User: The target is Antitoxin, with sequence: MNADDRIVIDAKILTGKPVIRGTRLAVEFVLDLLAQGWSEQQILEQYPGLTHEDILACLRYAAELLKSERVYPVGV
The starting antibody Fv, numbered sequentially along each chain, is: VH: QVQLQESGAGLVKPSETLSLTCGVAGGSISGYRWSWIRQPPGKGLEWIGEILNARNTNYNPSLKSRVTISVDTSKSQFSLKLSSVTAADTAVYYCARSNFDDVASPDLDYWGQGTLVTVSS VL: DIQMTQSPSILSASVGDRVTITCRASQSIYGFLAWYQQKPGKAPTLVIYQATRLQSGVPSRFSGTESGTEFTLTISSLQPDDFATYYCQQIYPMYATFGQGTKLEIK

A model of the two together, with the target as the first chain:
């Protein structure tokens, strides 16, 4: 299963923020934990319903967003 | 039909260990988070901590040095130990279950009746 | 550490009134919020989970909203059974905190 299948946007969930399918766990929430220095193991232990692939999907989603943003110069 | 019942001594001497057990009937103990909450007389609710399994416990930082929560799946029970108690630990103690199906939800969907524990000389 | 500020501490209202109770978090908590009702001498019962979702068996006059770090519990038309103390609770990412409570009293 690829990153696109695991991340969903639904206006009824967190006002349309991207979330992991079947959860209310936002992509940005997972990224915030990683940025605070949480290991993948710590995240999976705290949220046992998540998988390694879910965390990778959050990272891929963010990477794709950055690739799209870098195509358009600031201030155009 | 899940039912929770707290049990243990209702009177504890200062400096000793408060010890409570929560019996779980009508459902599996595996696959859920199990919590302890307390309420001093006339005051608000205070979360003590939770357990999923032996490697997954979270404790209120203000109590962490004195708290141990454990689970015994063979007896369908989980327990609280609070060491070095003072009069400030007098409270009604509740056990509760968190719904595991929604890992993001802080929902305590089943609660015990509560048991008063008094810390007195 | 996440601080939860619940207001008001006491709310006086009449049957039929619309009331709103507010909890404010000191930072983003990503919807990790629940509301509980507690009657004297009884254990709390879950009313709202995931900030906005109504627990099974709870009357539809109860609703929850989320806007940034501000969360509300609204009762659209108070009934006699609704006079109780209400608590919000957050759990983010691993520690739960209750608000200080709101006592909803008959006017």
């Amino acid at each position: 299963m690829n990153a696109d299948d695991r991340i969903v946007i639904d206006a009824k969930i967190l006002t349309g923020k991207p979330v992991i399918r079947g959860t209310r766990l936002a992509v940005e929430f997972v990224l915030d934990l990683l940025a605070q220095g949480w290991s993948e193991q710590q995240i999976l232990e705290q949220y046992p319903g998540l998988t390694h692939e879910d965390i990778l999907a959050c990272l891929r989603y963010a990477a794709e967003l950055l690739k799209s943003e870098r195509v358009y110069p600031v201030g155009v | 039909q899940v039912q929770l019942q707290e049990s243990g001594a209702g009177l504890v001497k200062p400096s000793e260990t408060l010890s409570l057990t929560c019996g779980v009937a009508g459902g599996s103990i595996s696959g859920y988070r199990w919590s302890w909450i307390r309420q001093p007389p006339g005051k608000g609710l205070e979360w003590i901590g939770e357990i999923l399994n032996a490697r997954n416990t979270n404790y209120n930082p203000s109590l962490k040095s004195r708290v141990t929560i454990s689970v015994d799946t063979s007896k369908s029970q989980f327990s609280l130990k609070l060491s070095s108690v003072t009069a400030a630990d007098t409270a009604v103690y509740y056990c509760a279950r968190s719904n595991f199906d929604d890992v993001a939800s802080p929902d305590l969907d089943y609660w015990g009746q509560g048991t008063l524990v008094t810390v007195s000389s | 550490d996440i601080q939860m500020t619940q207001s008001p501490s006491i709310l006086s209202a009449s049957v039929g009134d619309r009331v709103t109770i507010t909890c404010r978090a000191s930072q983003s908590i990503y919807g990790f919020l629940a509301w509980y009702q507690q009657k004297p001498g009884k254990a709390p019962t879950l009313v709202i989970y995931q900030a906005t979702r109504l627990q099974s068996g709870v009357p539809s006059r109860f609703s929850g909203t989320e806007s940034g770090t501000e969360f509300t519990l609204t009762i659209s038309s108070l009934q006699p059974d609704d006079f109780a103390t209400y608590y919000c609770q957050q759990i983010y990412p691993m520690y739960a905190t209750f608000g200080q409570g709101t006592k909803l009293e008959i006017k």

Expert: All structures and binding outcomes here are computed predictions, with no experiment behind them.

User: Say we engineer VL G31P into the binder. Predicted gain, loss, or no real change in binding?

Expert: A predicted loss, so the starting design remains the reference. VL G31 in CDR-L1 grazes target L14 and R24, while the mutant cannot be placed reliably on the target. Proline may forbid a loop shape that glycine allows.

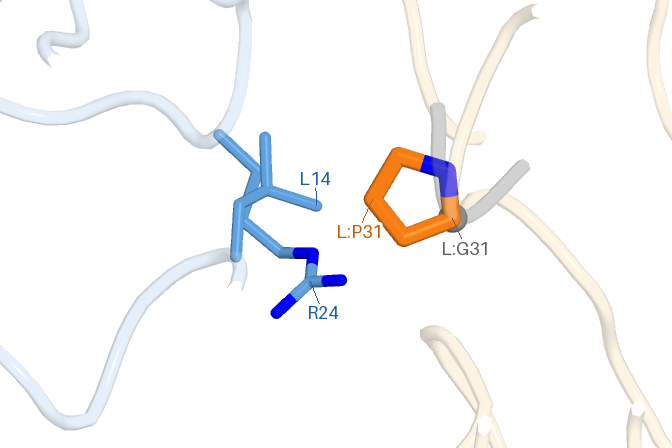
VL G31P laid onto the reference pose, with the old side chain gray, the new one orange, and target L14 and R24 blue. These views use one predicted model apiece and draw its polar contacts as dashes; the text goes by what most predictions agree on, which may be fewer bonds.

User: True or false: VH N56V + VL M94K is predicted to outperform the reference.

Expert: True, and it becomes the reference. In CDR-H2, VH V56 packs against target E45, whose backbone the asparagine hydrogen-bonds. In CDR-L3, VL K94 keeps methionine's contact with target W38 and also reaches Q46, as suits a long chain with a polar tip. Either edit could be responsible.

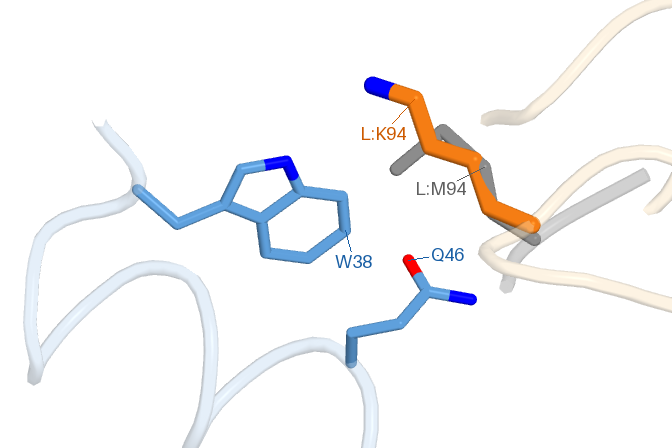
VL M94K beside target W38 and Q46.

User: What happens to predicted binding with VL R53P?

Expert: It likely goes up, and the edit is kept. VL R53 in CDR-L2 only brushes target R24, another positive residue. Proline rests against it, while VL T52 gains a hydrogen bond to it and VL Y30 packs against target D32. Removing the like charge plausibly lets the loop settle closer.

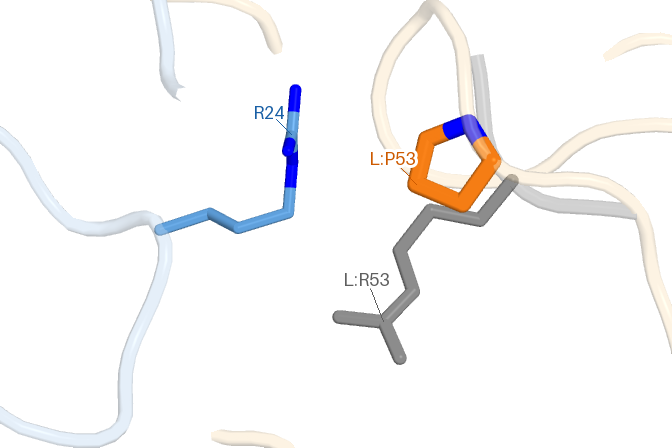
VL R53P beside target R24.

User: Does VL P93F reduce the predicted affinity?

Expert: Yes, so proline stays. Both residues contact target L33 and W38 from CDR-L3, but the mutant loses a backbone hydrogen bond to target Y47. Proline's compact ring may hold the loop in a shape that fits this hydrophobic patch.

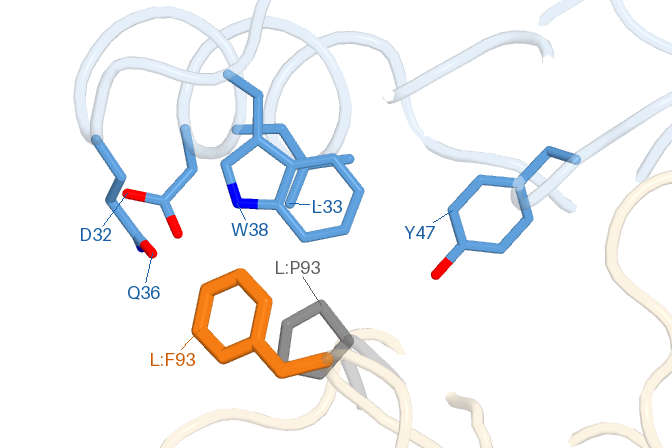
VL P93F among target D32, L33, Q36, W38 and Y47.

User: Does VH V56I + VH A104G + VL Y30F + VL F32L make a better predicted binder?

Expert: Yes, and all four carry forward. VH I56 packs against target E45, which the shorter valine only skims. VH G104 in CDR-H3 gives up packing on target L25. In CDR-L1, VL F30 keeps its packing but loses the hydrogen bond to target D32, and VL L32 retains target F29 but not L25. These mostly lost contacts do not explain the gain.

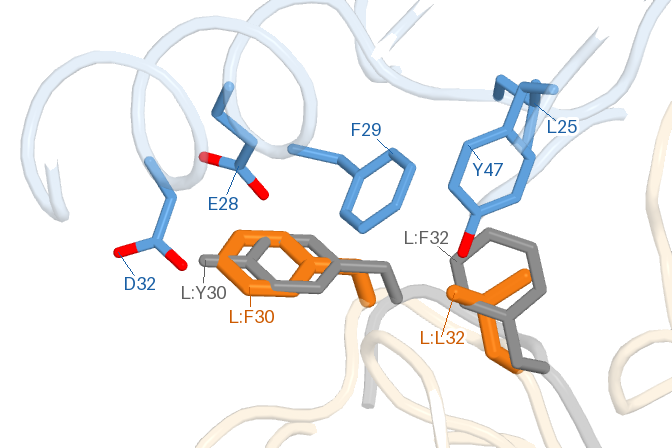
VL Y30F + VL F32L near target L25, E28, F29, D32 and Y47.

User: Say we introduce VH I56V + VH G104A + VL Q50D + VL P53S. Predicted gain, loss, or no real change?

Expert: A predicted loss, so the reference stands. VL D50 in CDR-L2 forms a salt bridge with target R24, framework VL E66 forms one with target K17, and VH A104 meets target Y47. However, target R24 loses its hydrogen bonds to VL Q50 and T52 and its packing with VL P53. Target E45 loses the VH R55 salt bridge and most contact with VH position 56. Those losses may outweigh the new pairings.

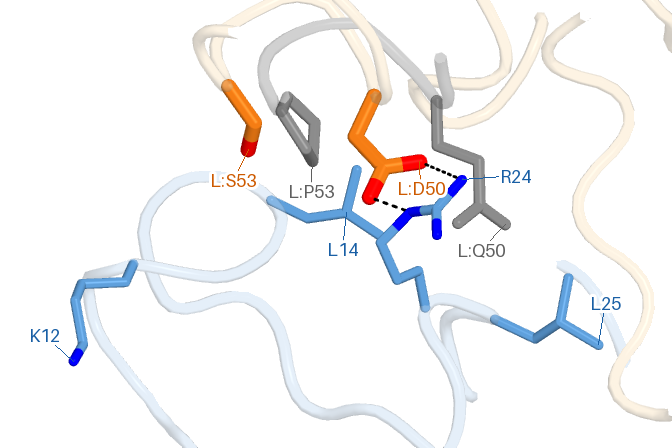
VL Q50D + VL P53S near target K12, L14, R24 and L25.

User: True or false: VH R33L + VH R55S is expected to bind better than the reference.

Expert: False, it is predicted to be far worse and is dropped. In the reference, VH R33 in CDR-H1 hydrogen-bonds to the backbone of target Q46, and VH R55 in CDR-H2 pairs with target E45. The mutant has no dependable modelled arrangement, perhaps because neither replacement offers arginine's reach or charge.

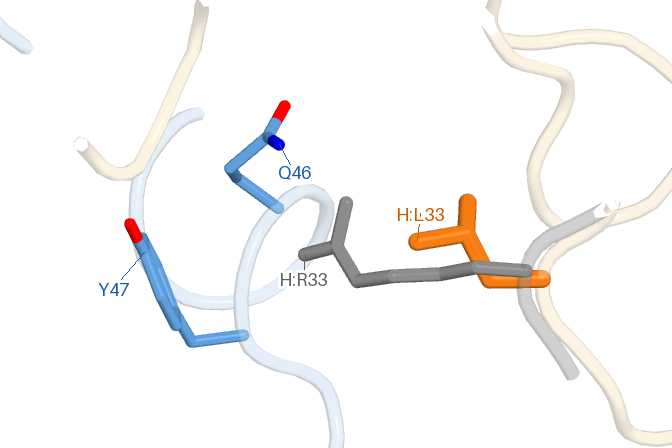
VH R33L laid onto the reference pose, beside target Q46 and Y47.

User: What happens to modelled binding with VH G104A alone?

Expert: It likely stays put, and glycine remains. Glycine grazes target Y47, whereas alanine's methyl meets target L25 and VH F100 gains packing against target P48. The added contacts bring no clear benefit, suggesting that either small residue serves.

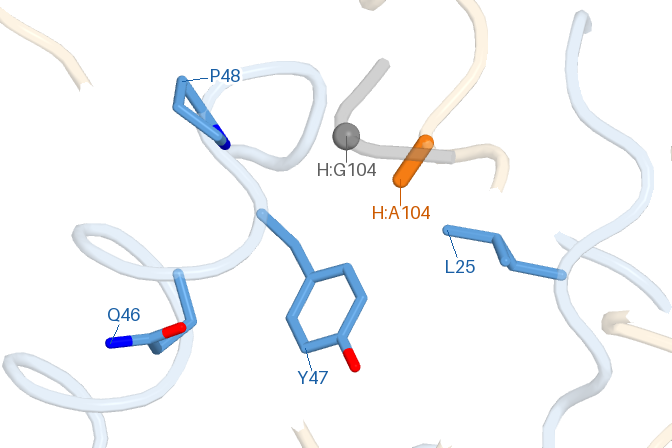
VH G104A near target L25, Q46, Y47 and P48.

User: Does VL F30Y + VL Y92M reduce the computed affinity?

Expert: No, it raises it in the prediction, giving a new reference. The restored hydroxyl of VL Y30 hydrogen-bonds to target D32. VL M92 in CDR-L3 still lies against target F29 but lacks tyrosine's hydrogen bonds to target D32 and Q36. VL P93 gains packing with target F29 and Q46 while losing its backbone bond to Y47, and VH F100 gains contact with target P48. Flexible methionine may let the loop seat better, though neither edit is isolated.

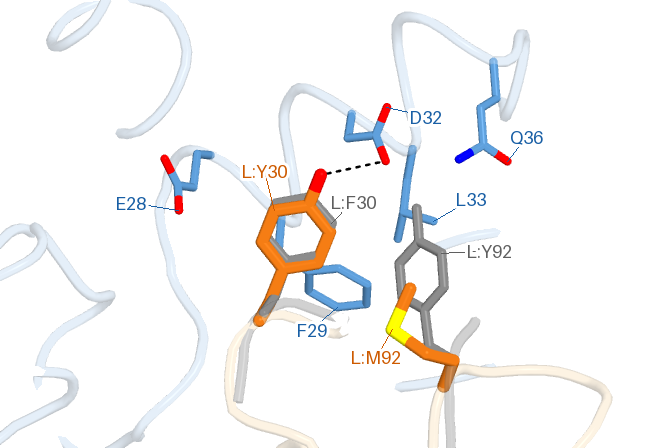
VL F30Y + VL Y92M near target E28, F29, D32, L33 and Q36.

User: Does VL P53D + VL P93L make a better binder in the predictions?

Expert: No, a far worse one, and both prolines stay. VL D53 forms a salt bridge with target R24. But where VL P93 nestles among target F29, W38, Q46 and Y47, leucine makes only glancing contacts, and VL K94 loses target Q46. Given the VL P93F result, a disturbed CDR-L3 is the likelier cause.

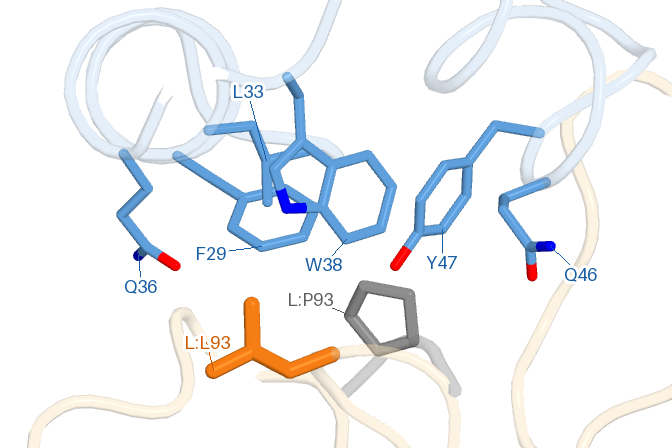
VL P93L among target F29, L33, Q36, W38, Q46 and Y47.

User: Say we build in VL T52Y + VL P53Q + VL P93Q + VL K94D. Predicted gain, loss, or no real change?

Expert: A large predicted loss, so none is kept. These edits replace both the CDR-L2 pair holding target R24 and the CDR-L3 pair lying against target W38 and Q46. Disrupting two patches at once may be too much, but the mutant's placement is too uncertain to assign new contacts.

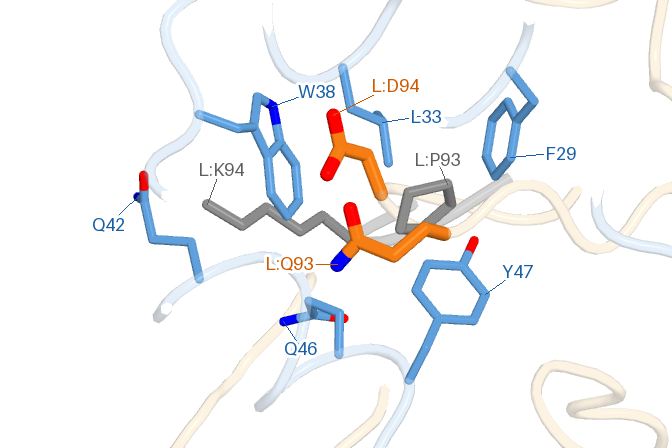
VL P93Q + VL K94D laid onto the reference pose, near target F29, W38, Q46 and Y47.

User: True or false: VL K94Y is predicted to outperform the reference.

Expert: False, it is expected to underperform, and lysine stays. Both side chains lie against target W38 and Q46, so the contacts leave the difference unexplained. A flexible, positive chain may suit this spot better than a rigid ring.

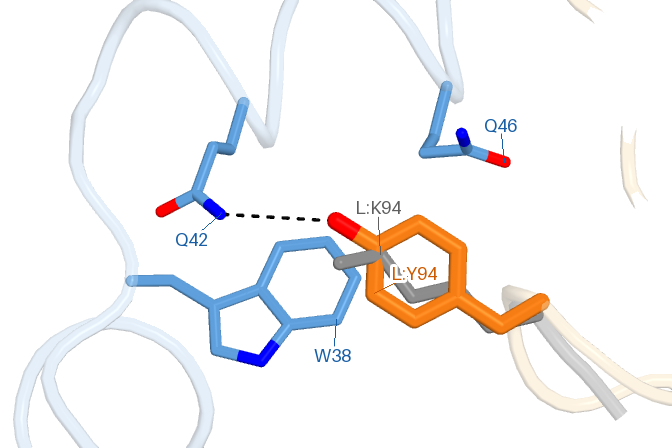
VL K94Y beside target W38, Q42 and Q46.

User: What happens to predicted binding with VH I56T + VH F100E + VH G104A + VL Q50D?

Expert: It likely goes down, leaving the reference unchanged. VH F100 in CDR-H3 covers target P48, whereas glutamate finds no lasting partner, and VH T56 only skims target E45 and Q46. VL D50 keeps glutamine's contacts with target R24. VH A104 adds packing with target T23, L25 and Y47, as do VH L52 with target Q46 and VH N53 with target P48. Losing the aromatic ring may matter, but the edits cannot be separated.

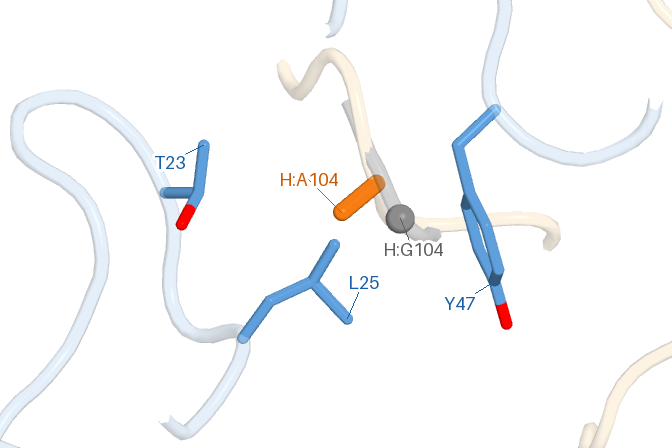
VH G104A beside target T23, L25 and Y47.

User: Does VH I56V + VH V103I reduce the expected affinity?

Expert: No, predicted affinity is about the same, and the reference holds. In CDR-H3, VH I103 touches target T23, G49 and L50 just as valine does, while VH V56 has lighter contact with target E45. Both conservative swaps seem tolerated, unless their effects cancel.

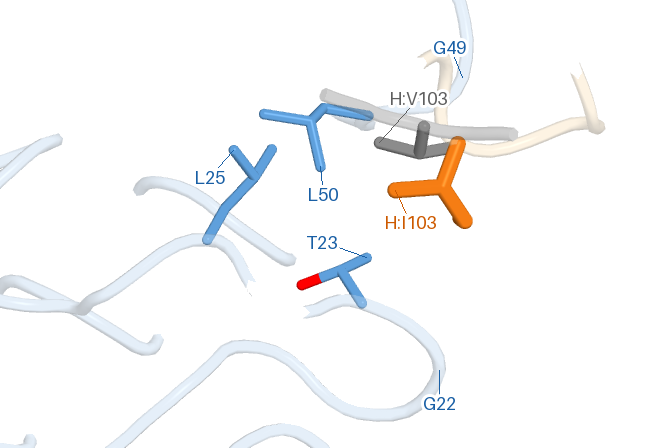
VH V103I near target G22, T23, L25, G49 and L50.

User: Does VH R55L + VL L32F + VL Q50D + VL T52A make a better predicted binder?

Expert: No, a far worse one, and it is set aside. VL D50 gains a salt bridge to target R24, but the hydrogen bonds from VL Q50 and T52 to that residue disappear. VH L55 loses arginine's faint contact with target E45. VL F32 and VH V103 both add packing against target L25. The lost hydrogen bonds may contribute, though no single edit can be blamed.

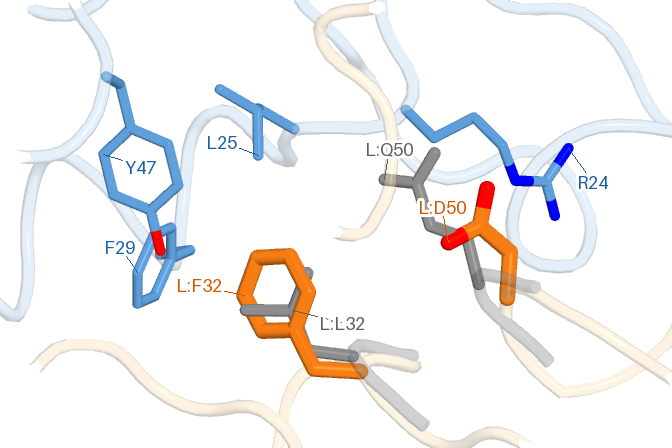
VL L32F + VL Q50D near target R24, L25, F29 and Y47.

User: Which design ranks best overall?

Expert: The current reference, which differs from the start by VH N56I + VH A104G + VL F32L + VL R53P + VL Y92M + VL M94K. It is predicted to bind far better than the start, with a confidently modelled interface.

Its sequence is: VH: QVQLQESGAGLVKPSETLSLTCGVAGGSISGYRWSWIRQPPGKGLEWIGEILNARITNYNPSLKSRVTISVDTSKSQFSLKLSSVTAADTAVYYCARSNFDDVGSPDLDYWGQGTLVTVSS VL: DIQMTQSPSILSASVGDRVTITCRASQSIYGLLAWYQQKPGKAPTLVIYQATPLQSGVPSRFSGTESGTEFTLTISSLQPDDFATYYCQQIMPKYATFGQGTKLEIK

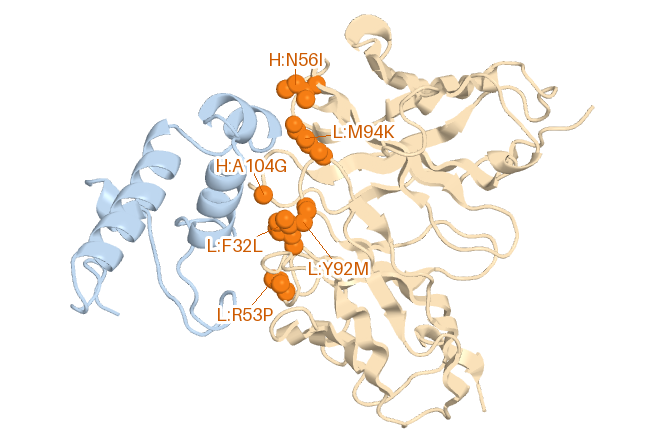
The whole final complex, with the target pale blue, the binder pale orange, and side chains that differ from the start as orange spheres.

User: What does this target want from a binder?

Expert: The predictions favor close packing over target F29, W38, Q46 and Y47, with proline at VL 93 and the long, flexible VL M92 and K94 on either side. VL L32 and Y30 also cover target F29, with the tyrosine bonding to target D32. Around target R24, they favor neutral partners: VL Q50 and T52 for hydrogen bonds, and VL P53 for packing.

On VH, where the evidence comes mostly from combined edits, the favored design keeps polar R33 and N58 bonding to target Q46. It sets aliphatic VH I56 against target E45, aromatic VH F100 against target P48, and aliphatic VH V103 against target T23, G49 and L50. VH 104 can be glycine or alanine.

The predictions argue against proline at VL 31, arginine at VL 53, tyrosine at VL 94, replacing VL P93, and removing VH R33 and R55 together. They also give no support to chasing target R24 with aspartate: every such mutant, always carrying other edits, ranks lower even when the salt bridge forms.